Substitutions in a minibinder against HmgX

The starting design is a 63-residue, three-helix minibinder that lies with its second helix across HmgX, an L-tyrosine degradation gene cluster protein from Eurotiales. The target sequence may represent one domain of that protein.

Target: MASGTTIQPSRPSLTSNDSAVLQALFDAESSPSSAVAIDPSLSPFPEYLHISASDHESLKARELSIIRSLQSDDVSMDTITSAIRDLDALITEHPTYPSAYVNRAQALRLHIEKTAEASTDPEEAIFTPGNTESASRLFSDLGQAISLCTPRSPADPVSTVQARILADSHTHRGYLLLKAARLKKNANGNEMVGGPDKLRDMGPDQLEEMASRDFFFGGRYGNKVAQQLAVQTNPYAKMCGAIVKEALRKEVEGVI

Starting design: MRSRRNRAYLEAAKAILRELKERGSSLDEIIFAVAQMWDQLKRQGVSMADRIRIIREAAKELR

Structure prediction before any mutation:
Amino acid sequence: MASGTTIQPSRPSLTSNDSAVLQALFDAESSPSSAVAIDPSLSPFPEYLHISASDHESLKARELSIIRSLQSDDVSMDTITSAIRDLDALITEHPTYPSAYVNRAQALRLHIEKTAEASTDPEEAIFTPGNTESASRLFSDLGQAISLCTPRSPADPVSTVQARILADSHTHRGYLLLKAARLKKNANGNEMVGGPDKLRDMGPDQLEEMASRDFFFGGRYGNKVAQQLAVQTNPYAKMCGAIVKEALRKEVEGVI
Amino acid sequence: MRSRRNRAYLEAAKAILRELKERGSSLDEIIFAVAQMWDQLKRQGVSMADRIRIIREAAKELR
Repeated sequence: MASGTTIQPSRPSLTSNDSAVLQALFDAESSPSSAVAIDPSLSPFPEYLHISASDHESLKARELSIIRSLQSDDVSMDTITSAIRDLDALITEHPTYPSAYVNRAQALRLHIEKTAEASTDPEEAIFTPGNTESASRLFSDLGQAISLCTPRSPADPVSTVQARILADSHTHRGYLLLKAARLKKNANGNEMVGGPDKLRDMGPDQLEEMASRDFFFGGRYGNKVAQQLAVQTNPYAKMCGAIVKEALRKEVEGVI
Repeated sequence: MRSRRNRAYLEAAKAILRELKERGSSLDEIIFAVAQMWDQLKRQGVSMADRIRIIREAAKELR
């Protein structure tokens, strides 16, 4: 989900956490790709996900066989529906396998776009009433992939596999949130009537902030498009400028 | 002029972090805010040494 509460165990003293804040600051300063501790020597997944090397090879092969059929330009609805069902079974059997959630989210999006009416922008179909259940599942899947791959501490390294999943999932969710924000901003008489319930209740500025945060993390884990989008959607650029102008004005007036 | 501008940047950063603390923001939200303020300061020509000083001083609002 879009909430970050699952990765913050408690609200510690930030004096004790100054190194984590400074690490995030310096990571953003150097290079987004060099700021994250990606360690290629790590196993693809942390031990607490309980995915042995043997299980991983089996899961990869099974997952590939499911999603290969989805790569055709003219894939049928029956094929898409079958793939979603097969990913459902895979996730039921292996609920901590993060790749399957990413791929189910992509299959759900393909399903939504294939059912979109000709007059509907395919990228907006996810926010129509008929797709509310699929949209809710899609956002939940992206949130689960992120939750499973996000390190317990911001300073902990991640594997190359975790980084790719985090980059892709964050970037995908960020893009959808940005679409939702822009749809709401442009639709004074056309409220967003579909999509996940919680997103429908949020204002466009809140959705854009959430999108920007997802782009930030997607960029941090290596997605270069997300890096650019995080900058373009920065919620503090305008507010910071206005605060600075007002503070400078007060200093001039205070001298007088 | 640079010193006056840096004081204004510090007040802006403090205000942002104070609001985040009052709203009970998660660690990810705080990391995001700090990183984005850093980028904004960089784009406005604030030196790296000054950016570090500003952010460290503003971070005291999170205590």

All structures and changes in binding described here are computed predictions, and none has been checked by experiment.

On helix 2, binder F32 rests among target S212, R213, F216, P235 and Y236, while binder Q36 hydrogen-bonds to target A230 and N234. Helix 1 runs along target Y236, I243, V244 and L248, and helix 3 reaches target L14 and E29. Each mutant is made from, and compared with, the best design so far, called the working design. Substitutions always refer to the binder.

I31Y/L62F replaces an isoleucine in helix 2 that touches target P154 and F216, and a leucine in helix 3 that touches target L14. Introduced into the binder, the pair gives a predicted affinity that is about the same, and it is not kept. The tyrosine additionally reaches target F217 and R220, and the phenylalanine stays on L14. Touching more of the target does not necessarily improve a design.

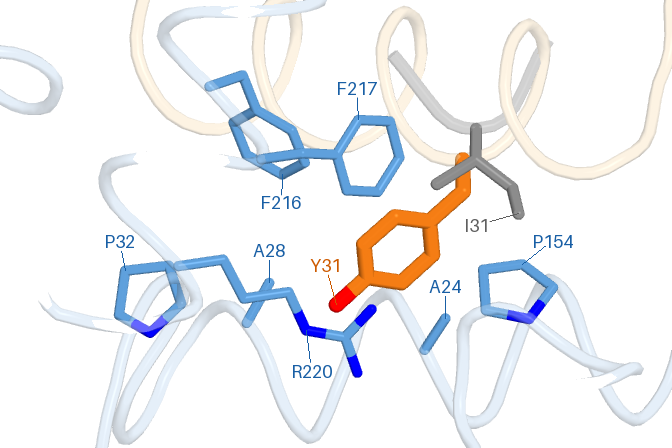
I31Y beside target P154, F216, F217 and R220, with the old side chain in gray, the new one in orange and target residues in blue. Throughout, dashed lines are the polar contacts of just the one model drawn; some don't hold up in repeat predictions, and the text doesn't count them.

Q36Y/Q40F puts aromatic rings in place of two helix 2 glutamines. Binder Q36 hydrogen-bonds to the backbone of target A230 and, through its own backbone, to N234, while binder Q40 lies against target A237 and C240. Grafting the pair onto the working design loosens its predicted grip, so it is dropped. The mutant cannot be placed reliably on the target. A rigid ring may fit poorly in the polar site around position 36, though either substitution could be responsible.

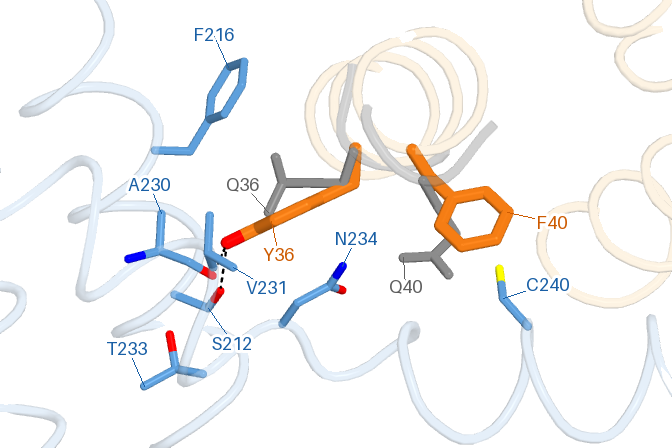
Q36Y/Q40F with target S212, A230, N234 and C240.

L20W/S25Q changes a helix 1 leucine that grazes target Y236 and a loop serine with no lasting target contact. Following these substitutions, the binder is predicted to bind more weakly, and the working design stands. No dependable model of the complex emerges, so contacts cannot explain the loss.

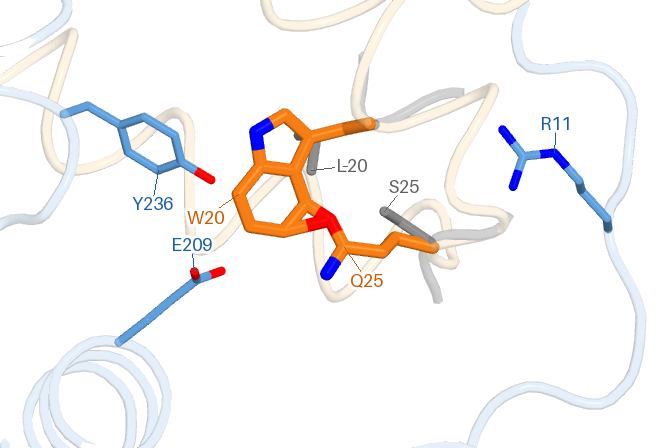
L20W/S25Q laid onto the earlier design's pose, near target R11, E209 and Y236.

D28Y/I55L replaces a helix 2 aspartate that lies against target F217 and a helix 3 isoleucine that has no regular partner on the target. The modelled grip of this mutant tightens greatly, and it becomes the working design. Binder Y28 keeps target F217, adds T150 and P154, and hydrogen-bonds to the backbone of P151. Binder L55 meets target F26. The binder also shifts, bringing its F32 onto target F217 and its Q36 to target S212 and Y236, while the salt bridge from binder R23 to target E209 breaks. Tyrosine plausibly suits this proline-rich target loop because it offers both a flat nonpolar face and a hydrogen-bond donor, but its effect is not separated from that of I55L.

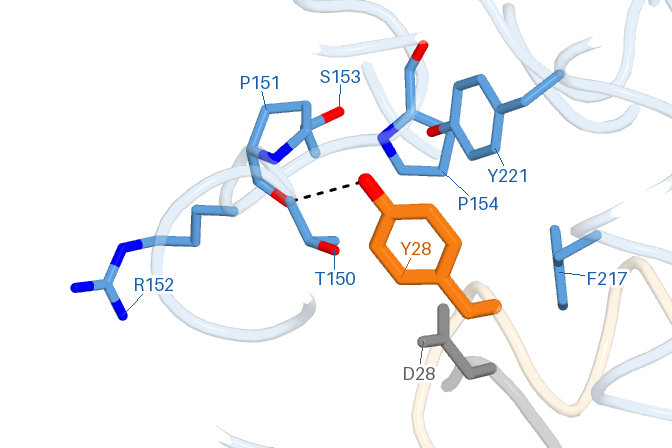
D28Y with target T150, P151, P154 and F217.

A8N/I16K puts polar side chains on helix 1, where the alanine touches target V244 and the isoleucine touches target Y236. If these substitutions were made, binding would probably be severely compromised, and they are set aside. The bound arrangement is uncertain. A likely cause is the cost of taking an amide and a charge out of water to face a largely nonpolar surface.

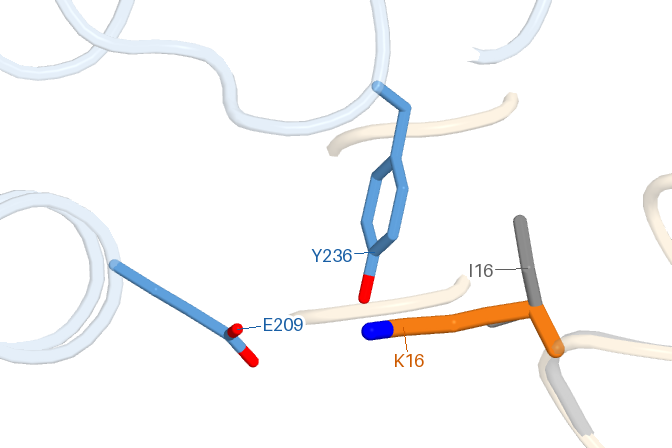
I16K laid onto the earlier design's pose, beside target E209 and Y236.

E22R/L27I/F32Y alters a helix 1 glutamate that stays clear of the target, a leucine on target D18, L22 and P154, and the phenylalanine among target S212, R213, F216, F217 and P235. The upshot is a mutant predicted to bind worse, which is not kept. The arginine also stays clear, and the isoleucine retains only P154. The tyrosine gains a hydrogen bond to S212 but loses P235. The new bond apparently does not repay the packing lost at binder positions 27 and 32.

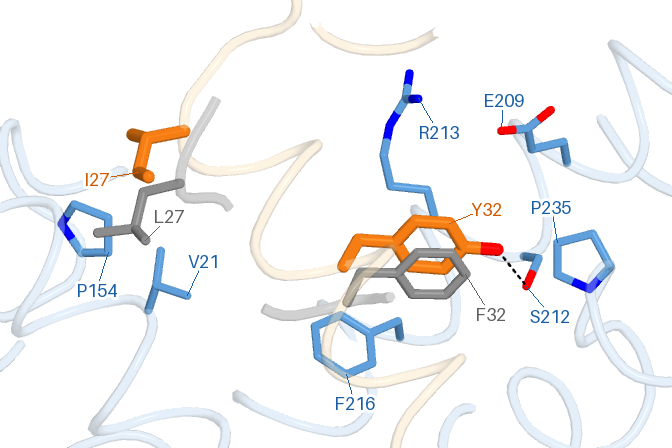
F32Y and L27I with target V21, P154, S212, R213, F216 and P235.

L27Y/K42H/K60I changes that same leucine on target D18, L22 and P154, together with lysines in helices 2 and 3 that make no sustained contact. Introduced into the binder, the set gives a computed affinity that is badly compromised, and it is discarded. The tyrosine keeps P154 but trades D18 and L22 for target N17 and V21, while the other new residues remain off the interface. The binder moves, and its F32 leaves target F217. The ring may be too bulky for the site, although indirect effects of removing the lysines cannot be excluded.

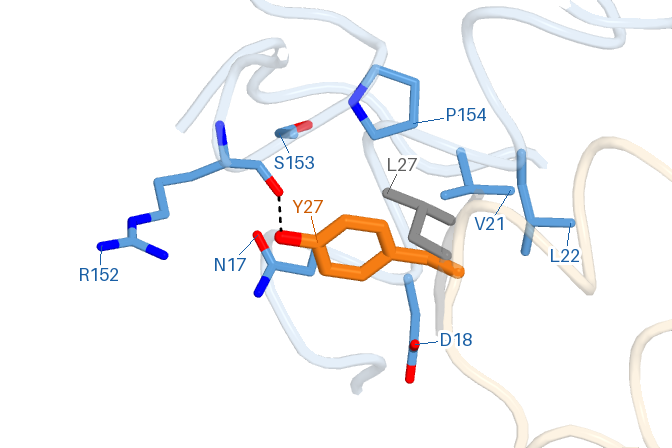
L27Y with target N17, D18, V21, L22 and P154.

Y28M/I31N removes the tyrosine that engages target T150, P151, P154 and F217, and an isoleucine now lying on target L25 and P154. Grafting the pair onto the working design is predicted to loosen its grip sharply, so neither is retained. The model gives no trustworthy placement. Methionine cannot donate the tyrosine's hydrogen bond and asparagine is a poor match for nonpolar neighbours, so both may contribute.

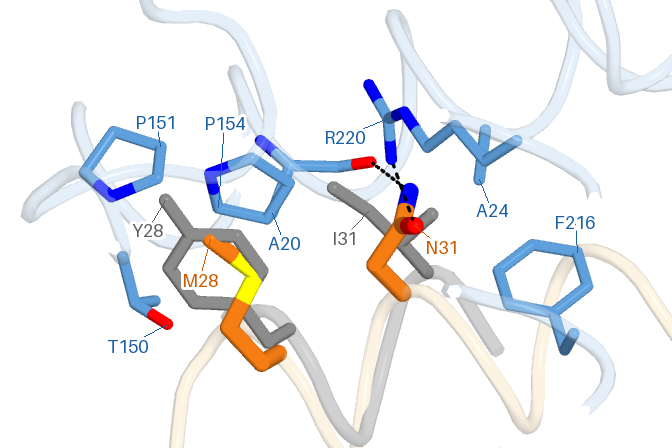
Y28M/I31N with target T150, P151, P154 and F216.

E22R/Q40A/R56K changes the noncontacting helix 1 glutamate, a helix 2 glutamine on target Y236, A237 and C240, and a helix 3 arginine on target F26. Following these substitutions, the binder is expected to bind more strongly, and all three enter the working design. The new arginine makes no stable contact, the alanine touches Y236, and the lysine stays on F26. Binder Y9 and Q44 now reach target C240. A small, helix-favoring residue at position 40 may let its neighbours settle closer, but no mutant tests it alone.

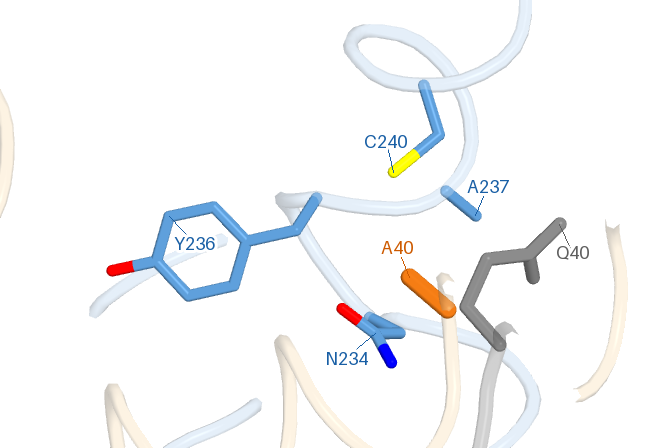
Q40A with target N234, Y236, A237 and C240.

A35M lengthens a helix 2 side chain that sits against target F216. The predicted grip of this mutant loosens markedly, so the alanine stays. Methionine still touches F216, but binder I31 loses that residue and binder V34 loses target L25. There seems to be little spare room here, and the longer side chain probably props the helix away from the surface.

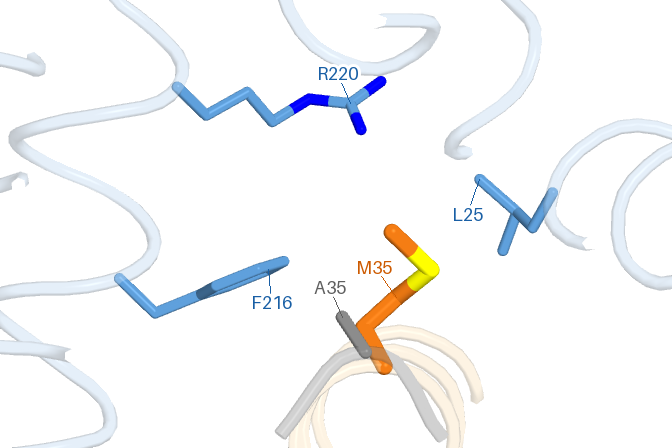
A35M with target L25, F216 and R220.

Y28D/L55I/K56R restores three starting residues. The tyrosine it removes touches target T150, P151, S153, P154 and F217, and the leucine and lysine both touch target F26. If this reversion were made, binding would probably be much weaker, and the working design is unchanged. The aspartate keeps only F217, the isoleucine still meets F26, and the arginine merely brushes target Q23 and F26. Binder F32 also loses target F217, and binder Q36 loses its hydrogen bond to target S212. These contacts point to the tyrosine as the main loss, without proving it.

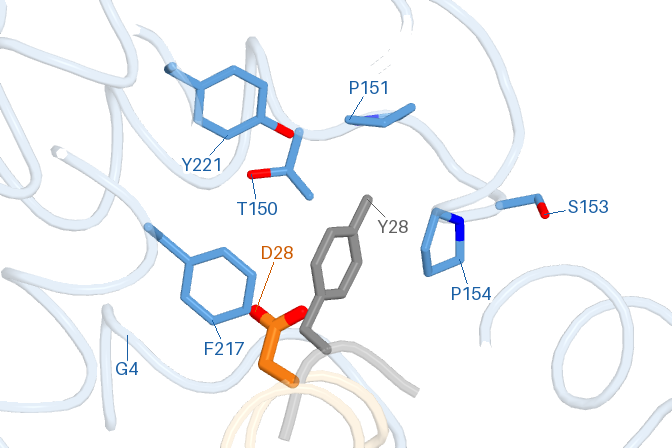
Y28D with target T150, P151, S153, P154 and F217.

R5V/L62M acts near both ends of the binder, where the arginine lies on target V244 and the leucine only skims target S13 and L14. The result is a mutant predicted to bind far worse, and it is dropped. The valine has no regular target contact. The methionine settles on L14, and binder I30 and W38 pick up target L14 and S30, respectively. Losing the arginine's reach, or placing a beta-branched residue in helix 1, may outweigh these gains, but the contacts do not readily explain so large a decline.

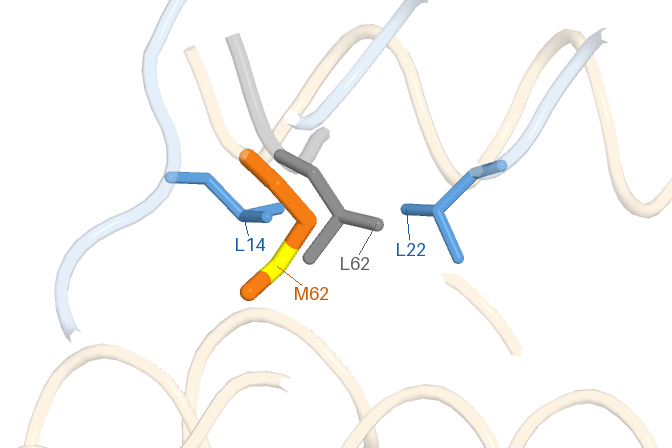
L62M with target L14 and L22.

L27Y, now on its own, replaces the helix 2 leucine lying against target D18 and P154. Introduced into the binder, it gives a predicted affinity that is greatly reduced, so the leucine is kept. The tyrosine holds P154 but exchanges D18 for target S13 and N17, and neighbouring binder Y28 loses its packing against target P151. New contacts from binder R4 to target E251 and from binder M48 to target E29 do not compensate. This substitution is therefore harmful without the lysine changes, perhaps because the ring disturbs how the start of helix 2 meets the target loop.

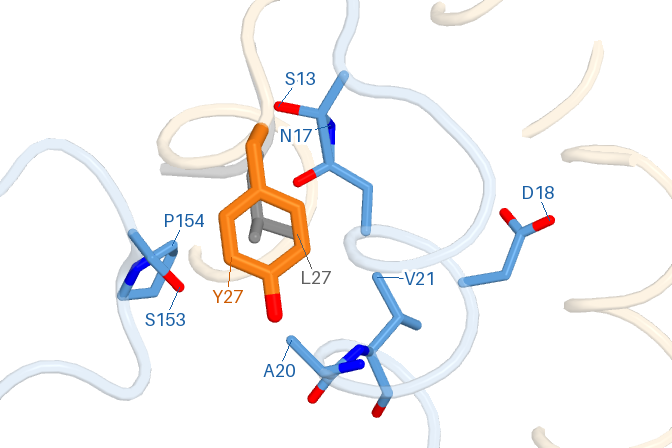
L27Y with target S13, N17, D18 and P154.

Q36N/Q44T shortens two helix 2 glutamines. Binder Q36 hydrogen-bonds to target S212, A230 and N234 and lies against Y236, while binder Q44 touches target C240. Grafting the pair onto the working design leaves its modelled grip essentially unchanged, and it is not adopted. The asparagine gives up S212 and A230 but keeps Y236 and adds hydrogen bonding to N234. The threonine stays on C240. The shorter amide seems to compensate by bonding to a different partner.

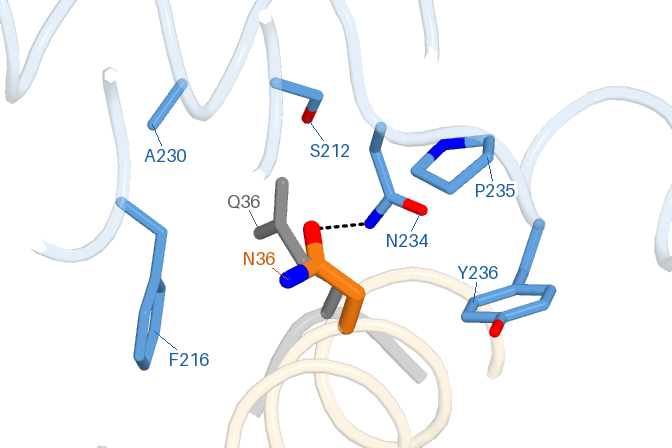
Q36N with target S212, A230, N234 and Y236.

A8V/Y9T/D39N changes a helix 1 alanine that grazes target I243, the adjacent tyrosine on target C240, I243 and V244, and a helix 2 aspartate that hydrogen-bonds to target N234. Following these substitutions, the binder is predicted to bind much more weakly, and none is carried forward. Neither valine nor threonine holds a target contact, and the asparagine only just reaches target E209 and N234. The binder shifts, and its Y28, F32 and M37 lose packing against target P151, F217 and Y236, respectively. Removal of the ring, adjacent beta-branched residues in a helix and the lost hydrogen bond are all plausible causes.

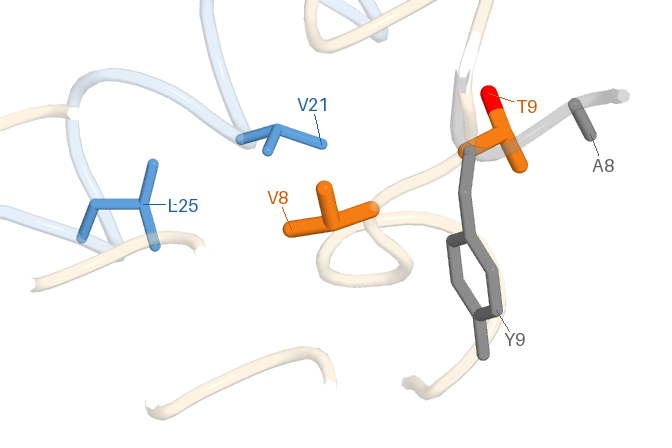
Y9T and A8V near target V21 and L25, with the old binder laid onto the new pose.

A33F enlarges a helix 2 alanine that touches target Y236. The computed grip of this mutant tightens, and it becomes the working design. The phenylalanine lies against Y236, binder M37 moves from that residue to target M239, and binder R4 gains target A247 and K250. This position evidently has room, and an aromatic ring probably covers the target tyrosine better than a methyl group can.

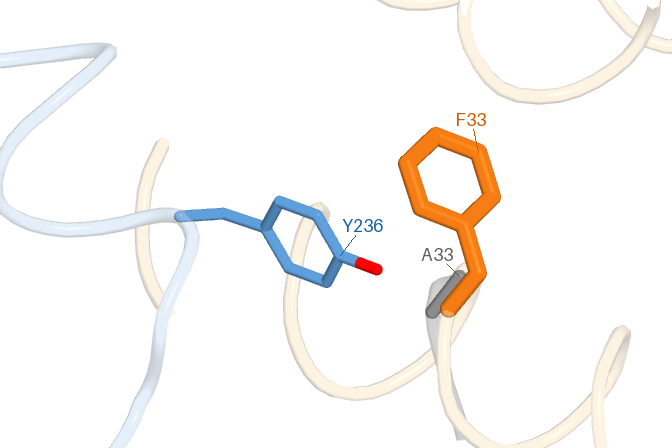
A33F beside target Y236.

L41R puts a charge in place of a helix 2 leucine that has only glancing contact with target C240. If this substitution were made, binding would probably suffer heavily, so the leucine remains. No reliable bound arrangement is found, and so slight a contact hardly explains the result. The leucine may instead help hold the binder's helices together, a role arginine would fill poorly.

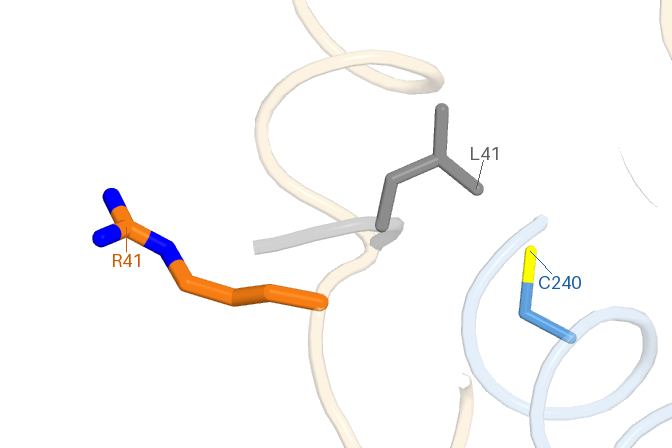
L41R laid onto the earlier design's pose, near target C240.

The best design overall carries E22R/D28Y/A33F/Q40A/I55L/R56K. It is predicted to bind far better than the starting design, and its interface is modelled with confidence.

Final design: MRSRRNRAYLEAAKAILRELKRRGSSLYEIIFFVAQMWDALKRQGVSMADRIRILKEAAKELR

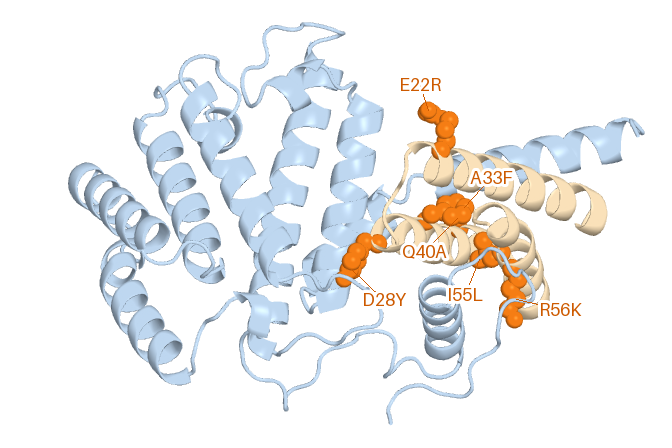
The final complex, with the target in pale blue, the binder in pale orange and the side chains that differ from the start as orange spheres.

The predictions favor a binder whose second helix carries the interface with aromatic side chains: Y28 between the target's T150 to P154 loop and F217, F32 against target R213, F216 and P235, and F33 on target Y236. Around these, they favor leucine at binder position 27, a sizeable hydrophobic residue at 31 and alanine at 35. Position 36 suits an amide, either glutamine or asparagine, that can hydrogen-bond around target N234, as binder D39 also does. On the flanks, binder Y9 and I16 cover the target helix from Y236 to I243, and helix 3 covers target F26. Binder R22, Y28, A40, L55 and K56 all enter in combinations, so their separate contributions are uncertain.

The predictions disfavor tyrosine at binder position 27, methionine at 35 and arginine at 41, each tested alone. They also disfavor combinations that remove binder Y28, shorten R5 or Y9, make the contact face of helix 1 polar, or put rings at both 36 and 40. Whether added bulk helps depends on the site, since enlarging the alanine at 33 improves predicted binding while enlarging the one at 35 sharply weakens it.